Biochemist: An aspartate on this HD domain-containing protein from Actinomycetes engages an antibody arginine through both a salt bridge and a hydrogen bond to its backbone.

The target sequence is: MAEIERARDLTRLVLAESIPRRWAHSQGVGRKAESVAHLLDDEASALVCAAWLHDVGYAPDLVVTGMHQLDGARYLRDVAGLDDLICRLVAHHSCAFIEGRNRGLADELASEFPPVGGLASHAITYADMTTTPDGDPVEVEQRLAEILSRYGDGHLVAESIREASPLIIDSVQVINTALAER

The starting antibody Fv is: VH: EVQLVESGGGLVQPGGSLRLSCAASGFRLILFQINWVRQAPGKGLEWVGEIKSYFLEGTTHYAESVKGRFTISRDDSKNSLYLQMNSLKTEDTAVYYCARNQPHPVRDPNGKDTPPPWGQGTTVTVSS VL: DIVMTQTPLSLSVTPGQPASISCKSSQSLLRSNGKDYLNWVLQKPGQSPQRLIYEASLRDSGVPDRFSGSGSGTDFTLKISRVEAEDVGVYYCMQTKKHLTFGQGTKLEIK

The predicted pose of the binder on its target:
Amino acid sequence: MAEIERARDLTRLVLAESIPRRWAHSQGVGRKAESVAHLLDDEASALVCAAWLHDVGYAPDLVVTGMHQLDGARYLRDVAGLDDLICRLVAHHSCAFIEGRNRGLADELASEFPPVGGLASHAITYADMTTTPDGDPVEVEQRLAEILSRYGDGHLVAESIREASPLIIDSVQVINTALAER
Amino acid sequence: EVQLVESGGGLVQPGGSLRLSCAASGFRLILFQINWVRQAPGKGLEWVGEIKSYFLEGTTHYAESVKGRFTISRDDSKNSLYLQMNSLKTEDTAVYYCARNQPHPVRDPNGKDTPPPWGQGTTVTVSS
Amino acid sequence: DIVMTQTPLSLSVTPGQPASISCKSSQSLLRSNGKDYLNWVLQKPGQSPQRLIYEASLRDSGVPDRFSGSGSGTDFTLKISRVEAEDVGVYYCMQTKKHLTFGQGTKLEIK
């Protein structure tokens, strides 16, 4: 509980004035993660924290490599002192390994932040990819179409998202199936 | 541009007090750990103290040689850091630097990496 | 606290020749991720200190490739493959694992 409040405060301080739209998105993603946290046991708190914090690496004074998943995770680990699982979920959110490979950062990403498997990994991807840039609920297919419309053909982000799309859709389906069974 | 600028140095008598300032631009001080480091004439670099980021509650730590006499504080509205030095001794004579603790290069707004900032230093002379 | 010991404390080098500086720490500087909390810093005459090497072996932006760092744990080395006149100054190793601690410095001069 105190850990989640700390994550919200950190997200607000980092993003609310510098990138207000990312702050709105992060609130939506955080709320979505809270709505599915009951699917997890020991990892529920870490999921919610990571969801709130997943985009802090976009803040200008936190940018190092330009890969926000890695830049954010490094800040959270080294400067903010957050728990390992939170930092790993941020580092790998929404199939970040594919973008990392395409940027030549895959070795750094994997060596510094061991991948998170299982339901928590699916849940953070679900929360991110079913939330609009403004923080409202959206279907994953519409979200993917919106991301792709922002980038031209051959753009690194667009190509990474196209490759990741089947895995992203699978993660959303895993969570939707788990929610229906409960 | 990322910068740190020290000021407030001067001549002071033993037992006196002085306050140094460190003004940051191009980044938000509250988000980072900042250190004070000094260099006595003809000597090497010596760590004086640190202030942690807001999220580590702005906790301060000091070298044993200055503990109880020096205090680090931060004014977030001015994006500035201060070193309050009390009960000064002749051995406190030095150039004082502030420096940001950054494990990796920081990319400037133009997308180029920059080294972590060090200020230019401000000179404190403690003499009768 | 972590004590840093540099050798030599003074080095006089003919232009174009290599130079090597050793740094030992009283405790391991290795992180769990396999990286070391060790920096090399140069202070040129009349200037503020500037970082050259971070994580024991990685060059900062704009640092010439004649500078290389190596080592891990407690033993570290900075090498300059061909010393140039602009390389004069005092070199410090610096640990960042627990606060900051500096080596004594190595003064590099041109012979």

What surrounds that pair?

Structural biologist: The structures and binding effects I describe all come from prediction rather than measurement. Numbering is sequential along each chain; antibody residues carry HC or LC, for heavy or light chain, and unprefixed residues are the target's. The pair is Asp61 and HC Arg28, in CDR-H1. Nearby, CDR-H1 and CDR-H2 cover helical residues including Leu10, Leu13 and Tyr75, while CDR-H3 reaches the loop around Val64.

Biochemist: What happens with HC R28A/L31N?

Structural biologist: Predicted affinity is far lower, and the variant cannot be placed reliably on the target. Alanine cannot reproduce the arginine's salt bridge to Asp61 or its hydrogen bonds to the Leu13 and Val14 backbone. Asparagine puts a polar amide where leucine lies against Leu13 and Tyr75. Either substitution could be responsible, and the starting design remains the parent sequence.

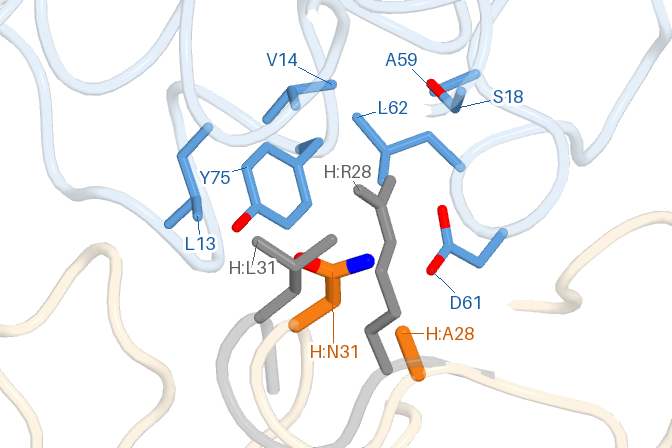
HC R28A/L31N is laid onto the earlier pose near Leu13, Val14, Asp61 and Tyr75, with old side chains gray, new ones orange and target residues blue. Each close-up shows one of several predicted models, with close polar atoms joined by dashes; a bond that most other predictions lack is treated as absent in the text.

Biochemist: And HC R107L/D113L, in CDR-H3?

Structural biologist: That pair is predicted to strengthen binding. HC Arg107 rests against Val64 and Thr65, whereas its replacement settles on Val63. HC Leu113 only grazes Val64, as the aspartate does. Uncharged, greasy side chains may suit these valines better, though I cannot divide the credit. Both substitutions enter the parent sequence.

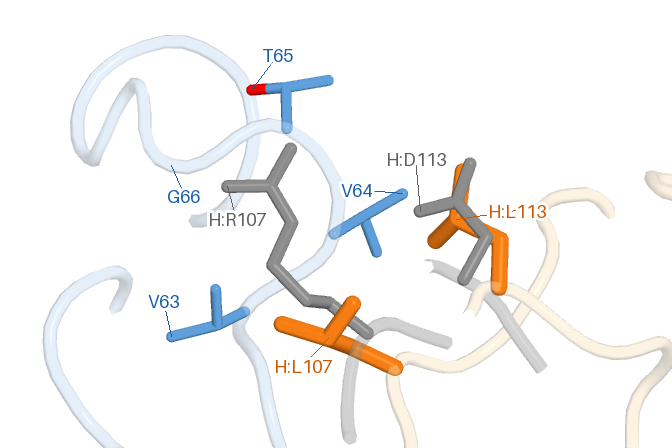
HC R107L/D113L is shown beside Val63, Val64 and Thr65.

Biochemist: How does the charge reversal HC R100E fare?

Structural biologist: Computed binding goes down sharply. HC Arg100, at the base of CDR-H3, just reaches Asp61, and glutamate keeps no stable contact with the target. A negative charge near that aspartate may be unwelcome, but so faint a contact hardly explains the size of the loss.

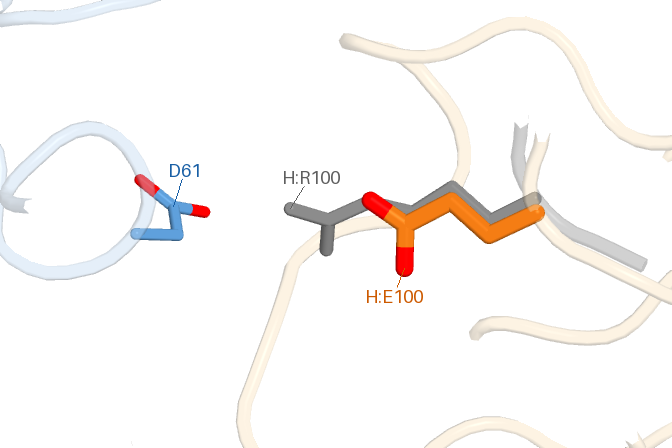
HC R100E is shown with Asp61.

Biochemist: What about HC F32I, in CDR-H1?

Structural biologist: It is computed to be unfavorable. The phenyl ring lies against Asp61 and Tyr75, while isoleucine merely brushes Val79. HC Leu31 picks up contact with Asp61, but HC Arg28 stops packing against Val14. A shorter, branched side chain probably cannot span the space the ring fills, so phenylalanine stays.

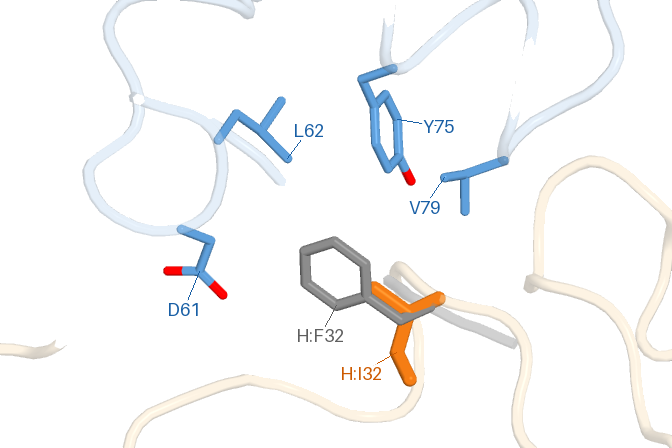
HC F32I appears among Asp61, Leu62, Tyr75 and Val79.

Biochemist: What does the round with HC E57K/H104Y give?

Structural biologist: The variant is expected to be a much weaker binder. HC position 57, in CDR-H2, skims Arg6 with either charge. In CDR-H3, tyrosine keeps the histidine's contact with Arg74 and adds Val64, while HC Leu107 gains Val64 and LC Asn33 gains Glu112. Those additions do not explain the decline. Lysine near an arginine or extra bulk in CDR-H3 might, and neither substitution is kept.

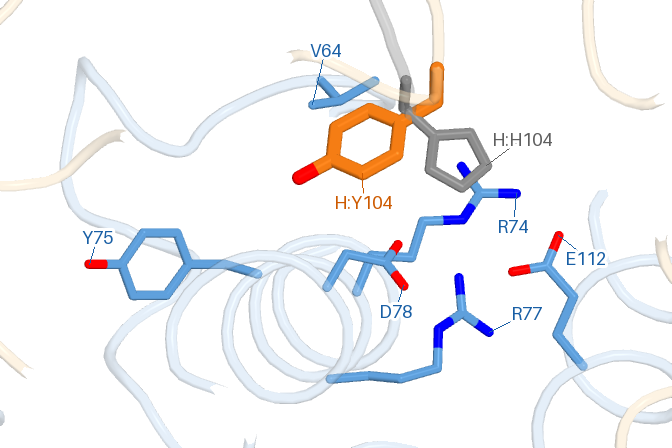
HC H104Y is drawn with Val64, Arg74 and Glu112.

Biochemist: And HC I30V/P103Y?

Structural biologist: Predicted affinity is lower. Valine, a carbon shorter, loses the hold that HC Ile30 has on Leu13. Tyrosine lies against Asp78 as HC Pro103 does, but gives up proline's restraint on the CDR-H3 backbone. Lost packing or a looser loop could each contribute, and the parent sequence stands.

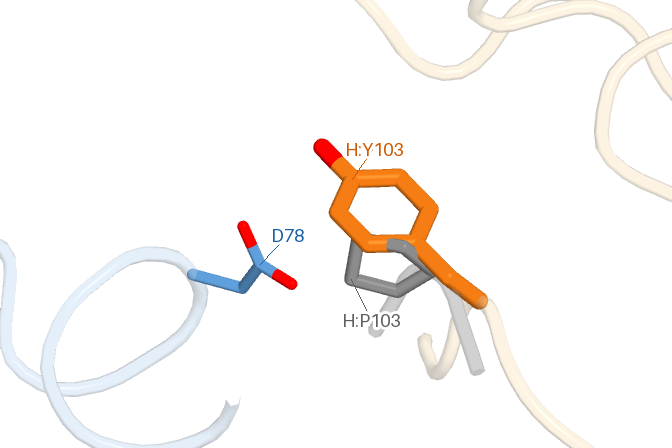
HC P103Y is shown next to Asp78.

Biochemist: What comes of HC L31Y with LC N33F?

Structural biologist: Together they are predicted to weaken binding greatly, leaving no trustworthy bound arrangement. HC Leu31 nestles among Leu13, Val14 and Tyr75, with its backbone hydrogen-bonded to Tyr75, and tyrosine may be too large for that niche. LC Asn33, in CDR-L1, lightly meets Arg77 and Ser111, polar neighbors that may not suit phenylalanine. Both substitutions are dropped.

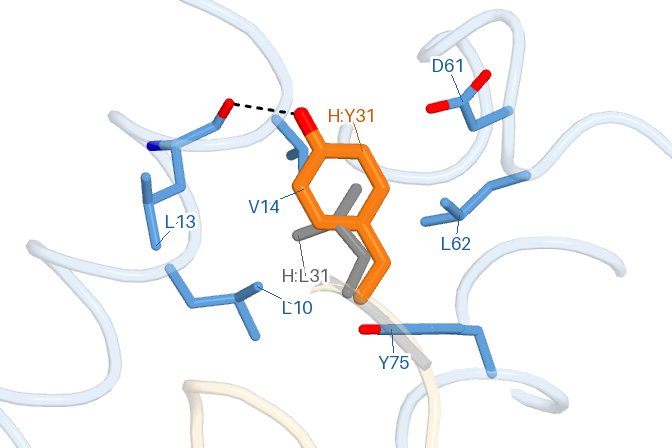
HC L31Y appears with Leu13, Val14, Asp61 and Tyr75.

Biochemist: How about HC L113W?

Structural biologist: It is computed to be strongly unfavorable. Tryptophan presses against Val64 and Thr65, where leucine only skirts Val64, so the contacts alone do not account for it. Perhaps fitting the large indole strains CDR-H3. Leucine is retained.

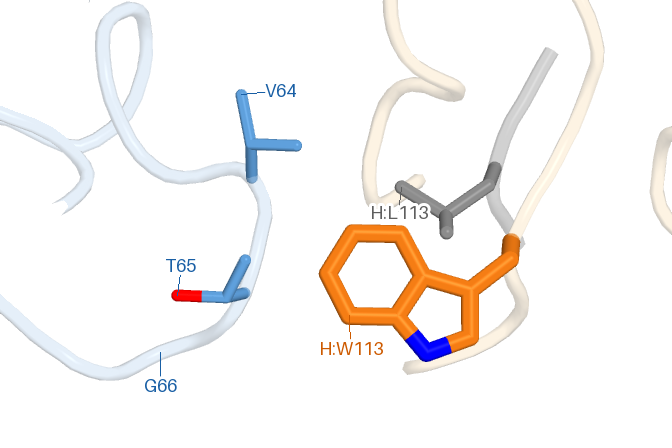
HC L113W is drawn beside Val64, Thr65 and Gly66.

Biochemist: What is the effect of HC L56W/P103D?

Structural biologist: Computed binding goes down. In CDR-H2, tryptophan keeps the leucine's contact with Ala80, hydrogen-bonds to that residue's backbone and extends to Gly81. However, aspartate brings a negative charge close to Asp78, where proline offers neutral packing. Repulsion plausibly outweighs any gain, although the tryptophan's own effect is unknown. Neither goes forward.

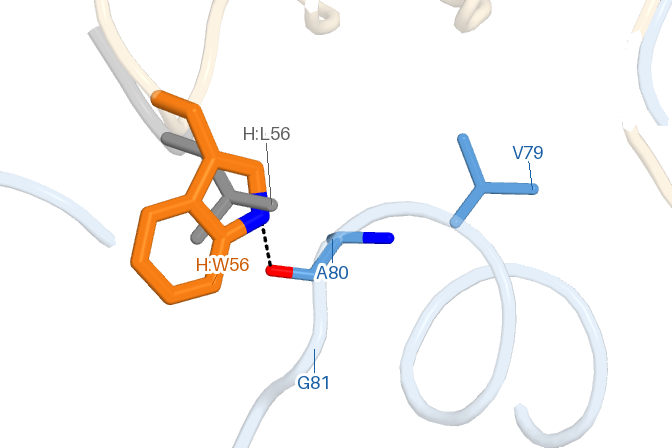
HC L56W is shown with Val79, Ala80 and Gly81.

Biochemist: And HC I30W together with LC E55W?

Structural biologist: Predicted affinity falls a long way, and the variant's position on the target is uncertain. LC Glu55, in CDR-L2, sits near the similarly charged Asp78, so removing its charge could in principle help. But tryptophan adds considerable bulk, both there and where HC Ile30 meets Leu13. Crowding at either site is possible, and the parent sequence is unchanged.

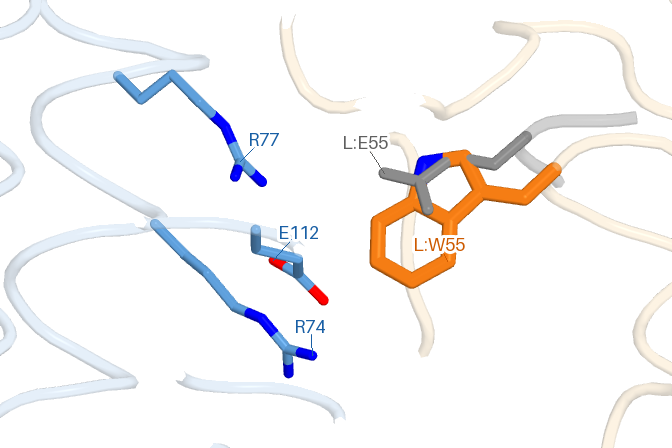
LC E55W appears with Arg74, Arg77 and Glu112.

Biochemist: What does HC H104A do?

Structural biologist: Computed binding goes up. Alanine gives up the histidine's contact with Arg74 and scarcely reaches Val64, but neighboring HC Pro105 now rests on that valine. I infer that a small side chain lets the loop seat better, which would also fit the round containing tyrosine here. Alanine joins the parent sequence.

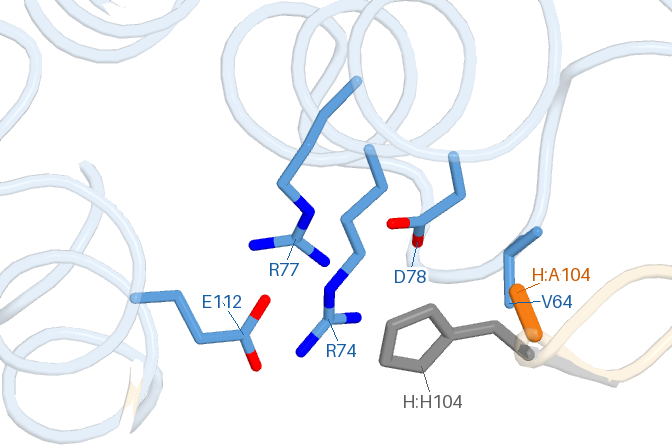
HC H104A is drawn with Val64, Arg74 and Asp78.

Biochemist: How does HC F27K with LC R31Q compare?

Structural biologist: It is expected to be a far weaker binder. HC Phe27 only brushes Asp61, whereas lysine lies against it and hydrogen-bonds to the Val63 backbone. HC Arg28 and HC Leu31 also gain packing with Asp61, and HC Leu107 with Val64. Against that, HC Arg28 loses its hydrogen bond and packing with Val14, and HC Phe32 leaves Asp61. Glutamine loses the salt bridge from LC Arg31 to Asp78, while also removing a positive charge near Arg77. The rearranged CDR-H1 or the missing bridge may be the cost, and both substitutions are set aside.

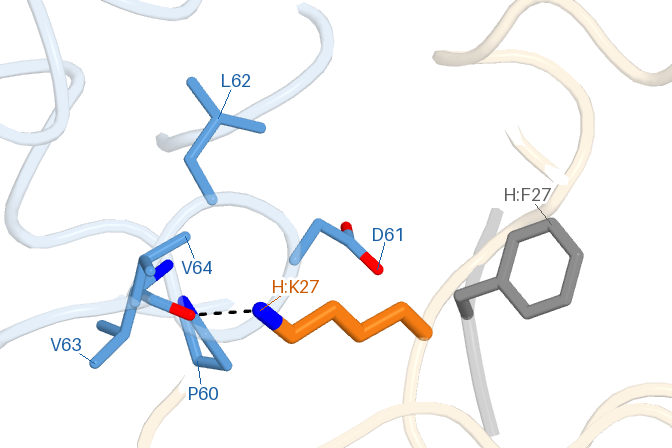
HC F27K is shown near Pro60, Asp61 and Val63.

Biochemist: What about HC L107F?

Structural biologist: That is predicted to weaken binding substantially. Phenylalanine spreads beyond the leucine's Val63 contact to Val64 and Thr65, and HC Arg28 and HC Leu31 gain packing with Asp61. Yet HC Pro105 comes off Val64, suggesting that the ring competes for that surface. Leucine, more compact than either arginine or phenylalanine, stays.

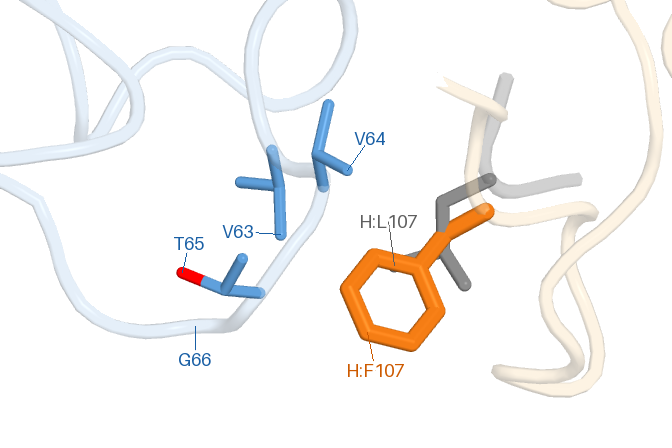
HC L107F appears beside Val63, Val64 and Thr65.

Biochemist: And the round with HC F32L/L113V?

Structural biologist: Computed binding drops steeply, with no dependable model of the complex. Leucine removes the ring that meets Asp61 and Tyr75, and valine shortens a side chain at the fringe of Val64. The earlier isoleucine result makes the missing ring a suspect, but valine may contribute too. Neither is adopted.

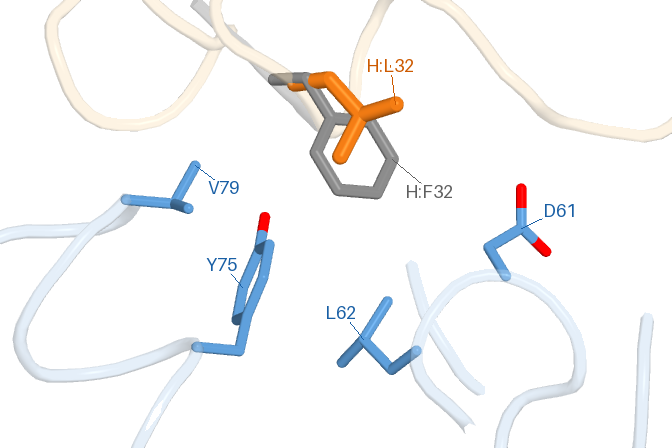
HC F32L is drawn among Asp61, Leu62, Tyr75 and Val79.

Biochemist: What happens with HC R100K?

Structural biologist: Predicted affinity is much lower. Lysine loses the arginine's slight contact with Asp61. Farther away, HC Arg28 no longer packs against Val14, HC Ser53 loses its hydrogen bond to the Val79 backbone, and HC Pro105 leaves Val64. Since both lysine and glutamate fare poorly, positive charge alone seems insufficient. Arginine's longer reach and branched guanidinium may help organize the loops, and it remains in place.

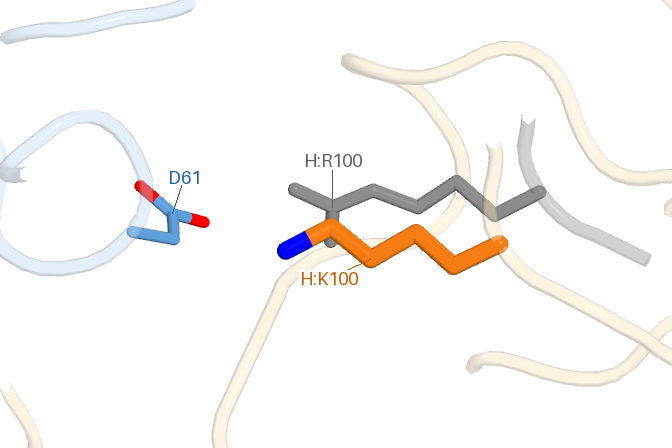
HC R100K is shown with Asp61.

Biochemist: How does HC Y54W, in CDR-H2, fare?

Structural biologist: It is computed to be favorable. Tyrosine and tryptophan both lie across Asp9, Leu10 and Leu13, so no new partner explains the gain. The broader indole may cover this leucine-bearing helix face more fully. It is carried into the parent sequence.

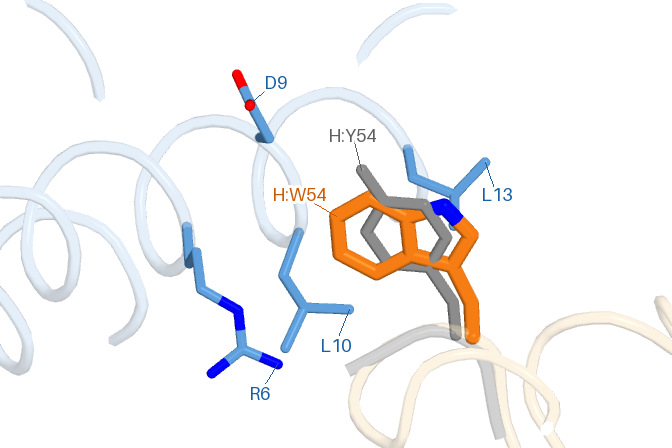
HC Y54W appears with Arg6, Asp9, Leu10 and Leu13.

Biochemist: Which design comes out best overall?

Structural biologist: The one carrying HC Y54W/H104A/R107L/D113L, which has a confidently modelled interface and is expected to be a much stronger binder than the starting design.

Its sequence is: VH: EVQLVESGGGLVQPGGSLRLSCAASGFRLILFQINWVRQAPGKGLEWVGEIKSWFLEGTTHYAESVKGRFTISRDDSKNSLYLQMNSLKTEDTAVYYCARNQPAPVLDPNGKLTPPPWGQGTTVTVSS VL: DIVMTQTPLSLSVTPGQPASISCKSSQSLLRSNGKDYLNWVLQKPGQSPQRLIYEASLRDSGVPDRFSGSGSGTDFTLKISRVEAEDVGVYYCMQTKKHLTFGQGTKLEIK

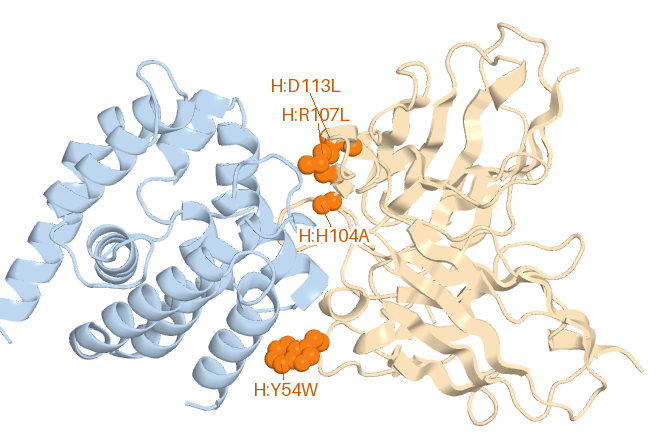
The whole final complex shows the target in pale blue and the binder in pale orange, with side chains that differ from the start as orange spheres.

Biochemist: So what does this target want from a binder?

Structural biologist: The predictions favor an interface led by the heavy chain. In CDR-H1, HC Arg28 pairs with Asp61, aliphatic HC Ile30 and HC Leu31 meet Leu13, and aromatic HC Phe32 spans Asp61 and Tyr75. In CDR-H2, HC Ser53 hydrogen-bonds to the Val79 backbone, while hydrophobic HC Trp54, HC Phe55 and HC Leu56 cover the surface from Leu13 and Leu10 to Ala80.

In CDR-H3, they favor modest, nonpolar side chains toward Val63 and Val64, namely HC Ala104, HC Pro105, HC Leu107 and HC Leu113, with HC Arg100 preserved despite its scant contact. They argue against large aromatics at HC positions 107 and 113, even where these touch more of the target. More tentatively, because the evidence comes from paired substitutions, they discourage a negative charge beside Asp78 and any resizing of the aliphatic residues facing Leu13.